# Antibody edits against a Faecalibaculum C_GCAxxG_C_C family protein

Target sequence: MSLVEYGEKYYREGGYNCAESVLHAANEYYGLGLHEHDMRCMAGFGGGMFVGSVCGTLVGAQAALSAMIIEVKAHDQMEEIRPASQRLHRNFRNAYNAVECKDIKKDWHTKELKCWKTVEQACRVLEQTVNELELPQAA

Starting antibody Fv, with heavy (HC) and light (LC) chains each numbered sequentially: VH: EVQLVQSGAEVKKPGESLKISCKGSGYTGTHLYIGWVRQMPGKGLEWMGIILFRDSRARYSPSFQGQVTISADKSITTAYLQWSSLKASDTAMYYCARRTLSLTLDYWGQGTLVTVSS VL: DIVMTQTPLSSPVTLGQPASISCRSSQSLAQADGVADLSWLQQRPGQPPRLLIYDNSNRASGVPDRFSGSGAGTDFTLKISRVEAEDVGVYYCMQYLQRPYTFGGGTKVEIK

Structure prediction before any mutation:
Amino acid sequence: MSLVEYGEKYYREGGYNCAESVLHAANEYYGLGLHEHDMRCMAGFGGGMFVGSVCGTLVGAQAALSAMIIEVKAHDQMEEIRPASQRLHRNFRNAYNAVECKDIKKDWHTKELKCWKTVEQACRVLEQTVNELELPQAA
Amino acid sequence: EVQLVQSGAEVKKPGESLKISCKGSGYTGTHLYIGWVRQMPGKGLEWMGIILFRDSRARYSPSFQGQVTISADKSITTAYLQWSSLKASDTAMYYCARRTLSLTLDYWGQGTLVTVSS
Amino acid sequence: DIVMTQTPLSSPVTLGQPASISCRSSQSLAQADGVADLSWLQQRPGQPPRLLIYDNSNRASGVPDRFSGSGAGTDFTLKISRVEAEDVGVYYCMQYLQRPYTFGGGTKVEIK
């Protein structure tokens, strides 16, 4: 299954929110080794933290990227996590022309699909970023 | 402070093998990439390829695929560039350069001059 | 492959005067916020290349503020606001949008 297909599994079939869906999809696709309990921390990032703030799919993608890169803590790996996160953020802005849920919904949300198109595109943005960085893949 | 120290200049004959090295120090992250760049006499820069130390996977420019081997020994933080059979056209300065997840080449070695003549 | 074309090939300048170096890519390097996967390198005579500018407009550590990068899409410029003797050398642009990473042909800056 592709990353986008896992995103569909969790969002449309599983009823997870946009942040949860991206992280769960990435966890399964990349073999991140996150446990179900670990991923519950994404729950509050749906709907831009329920106030239309930063898009939950960006937060989910960032969490996945952090799990790929960080061994202990960010301050040990600032030369790695900082540019990787900046690249993810730039690729996200290229795709959506925004980063906040309230602005993204104007072009990407529909009554029929809810935020599925946003989740789909965020999976593509995450995969693009991982490929550009040439990060190690799980065996 | 990041430093890249390359092995010394080489004078070789066509058909000989050669392995040059690039030893890194001062790097604290886990995603260290070393790229190799060729500069032929009086010419510009050419990207040859890159290696990630963590999994030792090398990736090559199409122009250099099959022409050289890039390898690494992560236990001593050293990347290698090697030829199985040198040609006179391999005469050049060879630089190693660090790439992290910033993708650009931010720290450069001093260069290794390789001279191949009969 | 993305072709990087630099102009001019040689830029003789008077000390204290500005210099401007152009780099054109065969396809867009643009990303959001005017950030592009492009760097500028300086190679002084007899020395290895040195990173000056990354991501189009960010100065690397220790690089004087007389160096600036700008541009968008396929057209990029390195400017030296007041050329000093130590700025003599060859300047290269490099793209890292896609493999193989490619360099411009170089621009020699020299004092006239």
């Amino acid at each position: 299954m592709s990353l986008v297909e896992y995103g569909e599994k969790y969002y449309r079939e599983g009823g997870y929110n946009c942040a949860e869906s991206v992280l769960h999809a990435a966890n399964e696709y990349y073999g991140l080794g996150l446990h179900e309990h670990d991923m519950r921390c994404m729950a509050g990032f749906g709907g831009g933290m329920f106030v239309g703030s930063v898009c939950g799919t960006l937060v989910g993608a960032q969490a996945a990227l952090s799990a790929m890169i960080i061994e202990v803590k960010a301050h040990d790996q600032m030369e790695e996590i900082r540019p990787a996160s900046q690249r993810l953020h730039r690729n996200f802005r290229n795709a959506y022309n925004a980063v906040e849920c309230k602005d993204i919904k104007k072009d990407w949300h529909t009554k029929e699909l809810k935020c599925w198109k946003t989740v789909e595109q965020a999976c593509r943005v995450l995969e693009q970023t991982v490929n550009e960085l040439e990060l190690p893949q799980a065996a | 402070e990041v430093q890249l120290v390359q092995s010394g200049a080489e004078v070789k004959k066509p058909g000989e093998s050669l392995k040059i090295s690039c030893k890194g120090s001062g790097y604290t992250g886990t995603h260290l990439y070393i790229g190799w760049v060729r500069q032929m006499p009086g010419k510009g820069l050419e990207w040859m390829g890159i290696i990630l130390f963590r999994d030792s996977r090398a990736r090559y420019s199409p122009s250099f695929q099959g022409q050289v081997t890039i390898s690494a020994d992560k236990s001593i933080t050293t990347a290698y560039l090697q030829w199985s059979s040198l040609k006179a056209s391999d005469t050049a300065m060879y630089y190693c350069a660090r790439r992290t997840l910033s993708l650009t080449l931010d720290y450069w070695g001093q260069g290794t001059l390789v001279t191949v003549s009969s | 492959d993305i072709v990087m074309t630099q102009t001019p090939l040689s830029s003789p300048v008077t000390l204290g005067q500005p210099a401007s170096i152009s780099c054109r890519s065969s396809q867009s390097l643009a990303q959001a916020d005017g950030v592009a996967d492009l760097s500028w390198l300086q190679q002084r005579p007899g020395q290895p290349p040195r990173l000056l500018i990354y991501d189009n407009s960010n100065r690397a550590s220790g690089v004087p503020d007389r160096f600036s990068g700008s541009g968008a899409g396929t057209d990029f410029t390195l400017k030296i606001s007041r050329v000093e003797a130590e700025d003599v050398g060859v300047y290269y642009c490099m793209q890292y949008l896609q493999r193989p990473y490619t360099f411009g042909g170089g621009t020699k800056v020299e004092i006239k």

Every structure and binding outcome here is predicted from a modelled interface, not measured.

## CDR-L3 and the CDR1 loops

Round 1. LC Leu97, in CDR-L3, has no lasting contact with the target. What does LC Leu97Arg do?

Result: The modelled interaction gets stronger, and this variant becomes the current lead. The arginine forms a salt bridge with target Glu132, though it also lies near the like charge of target Arg87. A polar side chain probably suits these charged surroundings better than leucine.

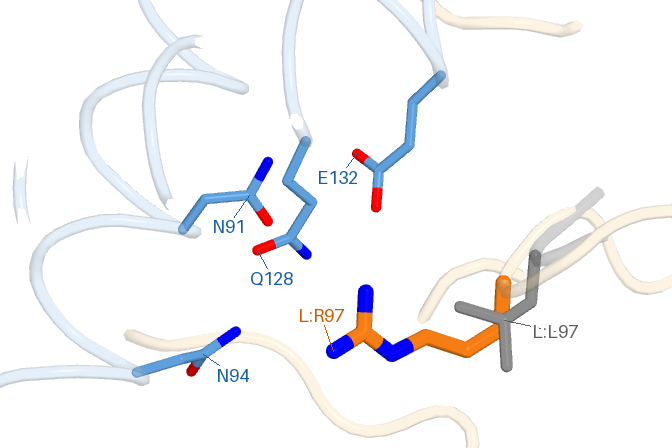
LC Leu97Arg, with the old side chain gray, the new one orange, and target Asn91, Asn94, Gln128 and Glu132 blue. Dashes in these pictures mark polar contacts in a single prediction; the text follows the consensus of the predictions, so the two can differ.

Round 2. HC Thr30, in CDR-H1, touches target Glu71 and hydrogen-bonds to Gln77 and Glu80. LC Arg99, in CDR-L3, pairs with target Glu134 and bonds to the Asn131 backbone. How does HC Thr30Tyr + LC Arg99Lys fare?

Result: Both edits join the current lead, as the modelled interaction strengthens. Tyrosine rests against target Glu71 and Gln77, keeping only the backbone hydrogen bond to Glu80, while lysine repeats arginine's contacts. The ring's broader surface may help, but neither edit can be credited alone.

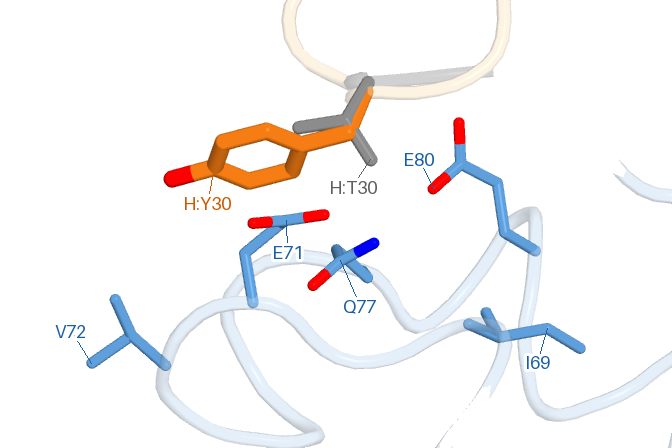
HC Thr30Tyr with target Glu71, Gln77 and Glu80.

Round 3. LC Asp37, in CDR-L1, forms a salt bridge with target Arg87. What follows from LC Asp37Trp?

Result: The modelled interaction gets much weaker, and the edit is dropped. Tryptophan lies against target Arg87 but cannot balance its charge, which probably explains much of the loss.

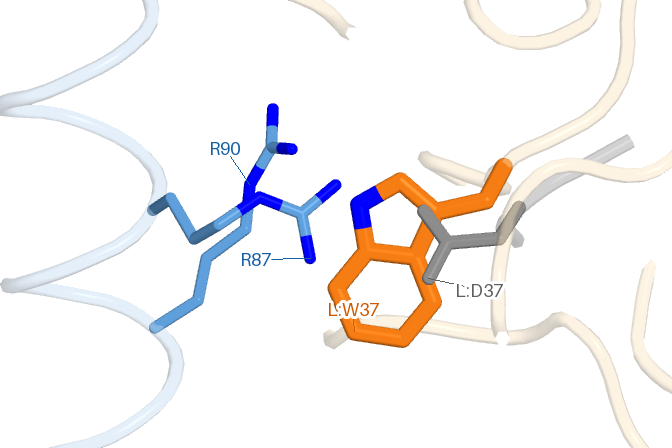
LC Asp37Trp with target Arg87 and Arg90.

Round 4. LC Lys99 holds target Glu134 by a salt bridge and the Asn131 backbone by a hydrogen bond. What does LC Lys99Asn change?

Result: Lysine stays, because asparagine weakens the modelled interaction. Only a hydrogen bond to target Glu134 remains, suggesting that this position benefits from length and positive charge.

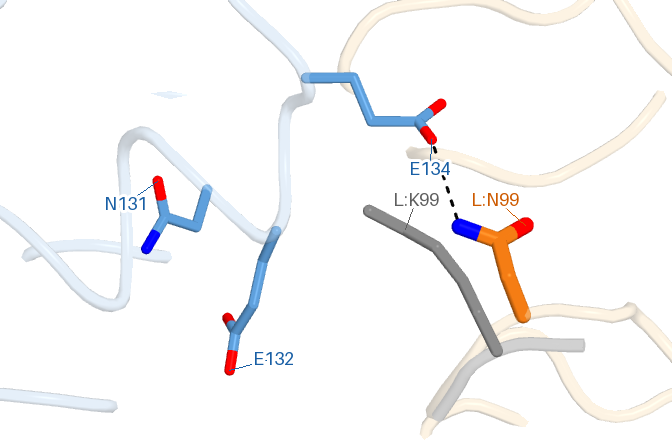
LC Lys99Asn with target Asn131, Glu132 and Glu134.

Round 5. LC Arg97 pairs with target Glu132 while sitting near target Arg87. How does LC Arg97Asn compare?

Result: The modelled interaction is essentially unchanged, and the current lead keeps arginine. Asparagine only grazes target Glu132, so the salt bridge appears dispensable. Its loss may be offset by relief from repulsion with target Arg87.

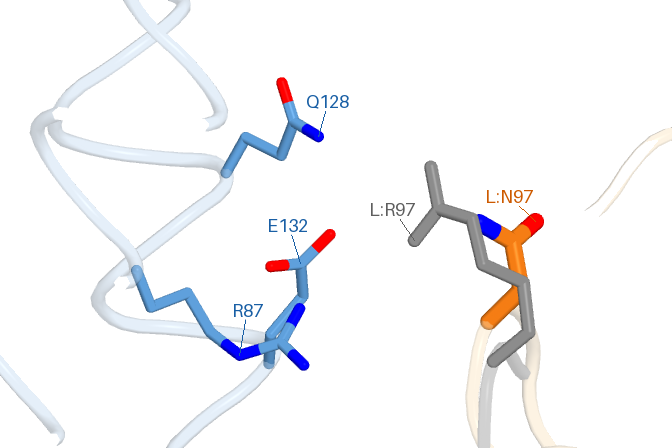
LC Arg97Asn with target Arg87, Gln128 and Glu132.

Round 6. HC Tyr30 lies against target Glu71 and Gln77, and LC Asp33, in CDR-L1, pairs with target Arg93. What happens with HC Tyr30Asp + LC Asp33Thr?

Result: The pair gives a weaker modelled interaction and is set aside. The new aspartate brings negative charge close to target Glu71, while threonine touches target Arg93 without a salt bridge. Either change could be responsible.

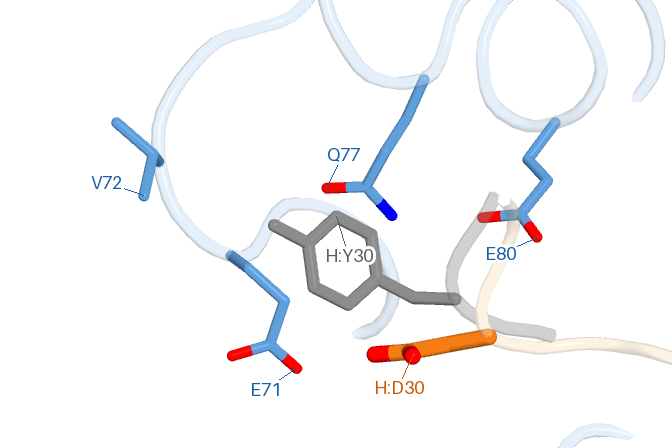
HC Tyr30Asp with target Glu71, Gln77 and Glu80.

## CDR-H2 and CDR-L1

Round 7. HC Arg54, in CDR-H2, forms a salt bridge with target Glu71 and touches Pro136. What is the effect of HC Arg54Lys?

Result: A stronger modelled interaction brings lysine into the current lead. It keeps both contacts, so these do not explain the gain. Shifts elsewhere may contribute: HC Arg59 now bonds to the backbone of target Glu134, and HC Leu101 exchanges contact with target Leu135 for Pro83.

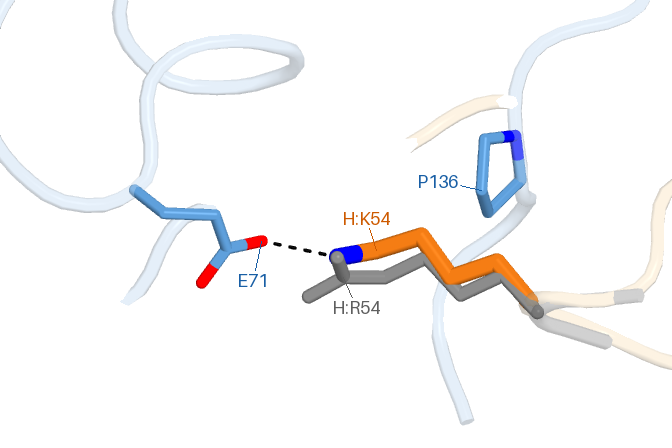
HC Arg54Lys with target Glu71 and Pro136.

Round 8. Neighbouring HC Asp55 rests against target Pro136. How does HC Asp55Asn fare?

Result: The modelled interaction weakens, so aspartate stays. Asparagine hardly reaches target Pro136, HC Lys54 loses that proline, and HC Arg59 loses its bond to the target backbone. The negative charge may help position these two basic residues.

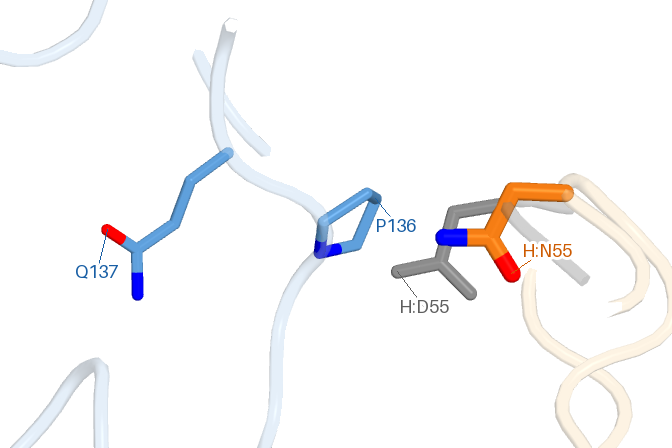
HC Asp55Asn with target Pro136 and Gln137.

Round 9. HC Leu52, in CDR-H2, also touches target Pro136, while LC Asp37 pairs with target Arg87. What comes of HC Leu52Phe + LC Asp37Asn?

Result: Neither edit is kept, since the modelled interaction becomes far weaker. Phenylalanine still meets target Pro136, but asparagine only brushes Arg87. The missing salt bridge is a likely cause, as in round 3, though the bulkier ring may share the blame.

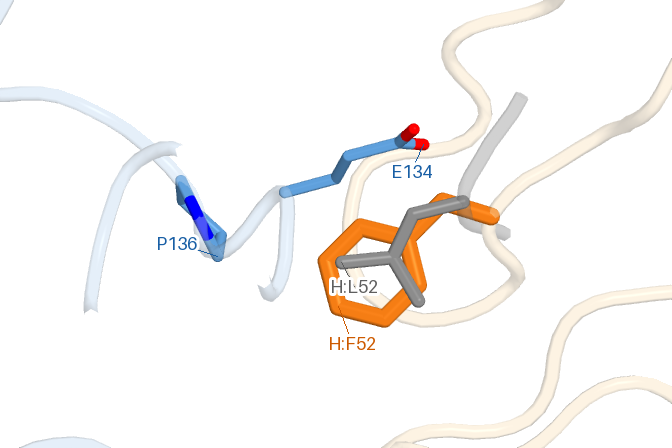
HC Leu52Phe with target Glu134 and Pro136.

Round 10. LC Ala32, in CDR-L1, sits against target Arg90 and Arg93, and its backbone bonds to Asn94 in the same helix. What does LC Ala32Ser do?

Result: The modelled interaction holds about level, and alanine stays. Serine keeps the backbone bond but loses contact with both arginines, suggesting that this packing matters little.

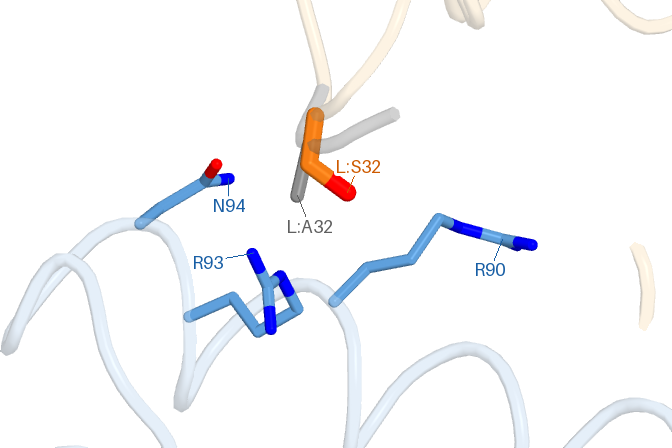
LC Ala32Ser with target Arg90, Arg93 and Asn94.

## The heavy-chain loops

Round 11. HC Asp55 touches target Pro136. HC Arg99, in CDR-H3, forms a salt bridge with target Glu134 and bonds to the Leu133 backbone. How does HC Asp55Tyr + HC Arg99Leu compare?

Result: The modelled interaction weakens sharply, leaving the current lead unchanged. Tyrosine still touches target Pro136, but HC Leu52 and HC Lys54 no longer do, and the new leucine finds no stable partner. Losing the arginine's bonds is plausibly costly, though this round cannot separate the edits.

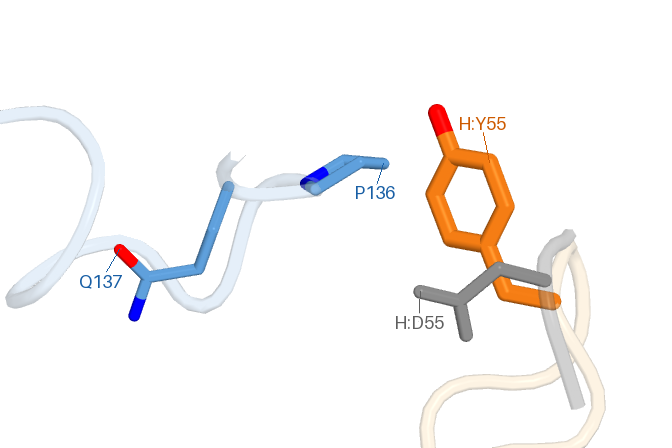
HC Asp55Tyr with target Pro136 and Gln137.

Round 12. HC His31, in CDR-H1, touches target Ile69 and Glu80, bonding to the latter through both side chain and backbone. What happens with HC His31Leu?

Result: Leucine makes the modelled interaction stronger and enters the current lead. It gives up the side-chain hydrogen bond, keeps the other contacts and adds target Pro136. A nonpolar group probably fits better between that proline and target Ile69.

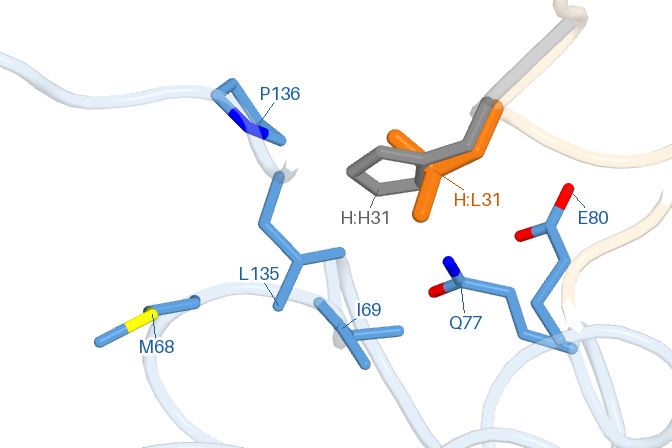
HC His31Leu with target Ile69, Glu80, Leu135 and Pro136.

Round 13. HC Arg99 engages target Glu134 and the Leu133 backbone. What follows from HC Arg99Tyr?

Result: The modelled interaction gets far weaker, and the edit is discarded. Tyrosine makes no persistent target contact. HC Arg59 picks up a salt bridge with target Glu134, but apparently cannot make up for the lost bonds.

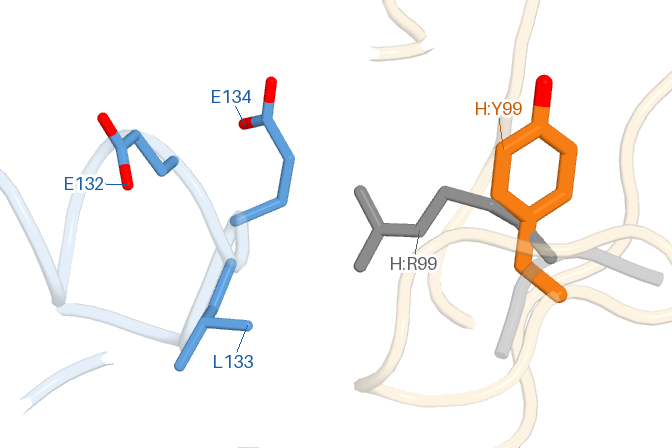
HC Arg99Tyr with target Glu132, Leu133 and Glu134.

Round 14. Starting from the same contacts with target Glu134 and Leu133, what does HC Arg99Lys do?

Result: Arginine stays, as the modelled interaction is weaker with lysine. The salt bridge survives, but the bond to the target backbone does not. The loss is smaller than with tyrosine, suggesting that both charge and arginine's branched hydrogen-bonding group contribute.

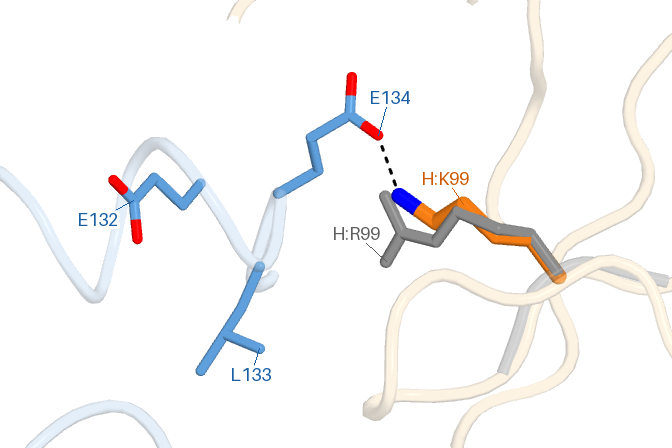
HC Arg99Lys with target Glu132, Leu133 and Glu134.

Round 15. HC Leu103, in CDR-H3, nestles against target Arg87 and Leu133. How does HC Leu103Trp fare?

Result: Tryptophan greatly weakens the modelled interaction and is not kept. It bonds to the backbone of target Glu132 but loses both of leucine's contacts, and LC Lys99 loses its bond to target Asn131. The ring is probably too large for this space.

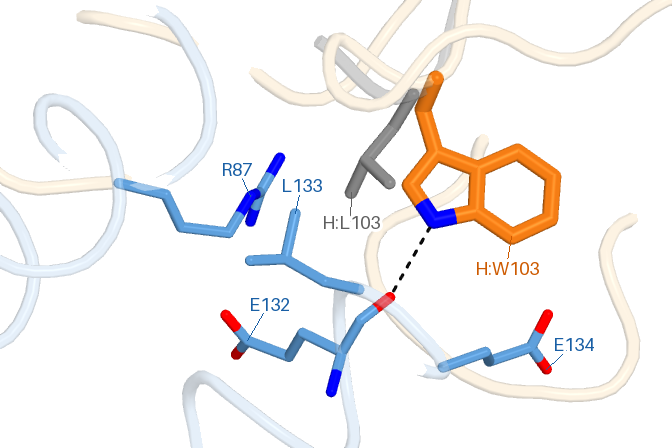
HC Leu103Trp with target Arg87, Glu132 and Leu133.

## The whole interface

The best design overall is the lead from round 12, carrying HC Thr30Tyr + HC His31Leu + HC Arg54Lys + LC Leu97Arg + LC Arg99Lys. Its modelled interaction is much stronger than that of the starting antibody.

Final sequence: VH: EVQLVQSGAEVKKPGESLKISCKGSGYTGYLLYIGWVRQMPGKGLEWMGIILFKDSRARYSPSFQGQVTISADKSITTAYLQWSSLKASDTAMYYCARRTLSLTLDYWGQGTLVTVSS VL: DIVMTQTPLSSPVTLGQPASISCRSSQSLAQADGVADLSWLQQRPGQPPRLLIYDNSNRASGVPDRFSGSGAGTDFTLKISRVEAEDVGVYYCMQYRQKPYTFGGGTKVEIK

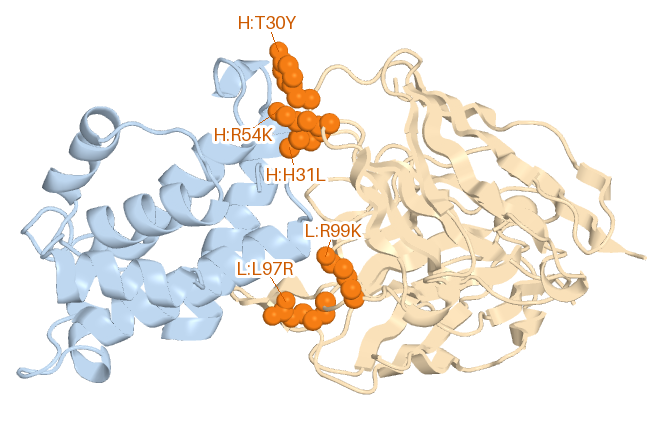
The final complex, with the target pale blue, the binder pale orange and side chains that differ from the start as orange spheres.

The predictions favor two charged anchors: aspartate at LC 37 facing target Arg87, and arginine at HC 99 reaching target Glu134 and the Leu133 backbone. A long basic side chain at LC 99 supports the hold on target Glu134. Around target Ile69, Glu71 and Pro136, they favor leucine at HC 31, lysine at HC 54 and aspartate at HC 55. Tyrosine at HC 30 and aspartate at LC 33 are supported only by paired edits. LC 97 accepts arginine or asparagine, and LC 32 alanine or serine.

The predictions argue against removing either anchor's charge, against replacing the leucine at HC 103 with something as bulky as tryptophan and, less certainly, against placing an acid beside target Glu71.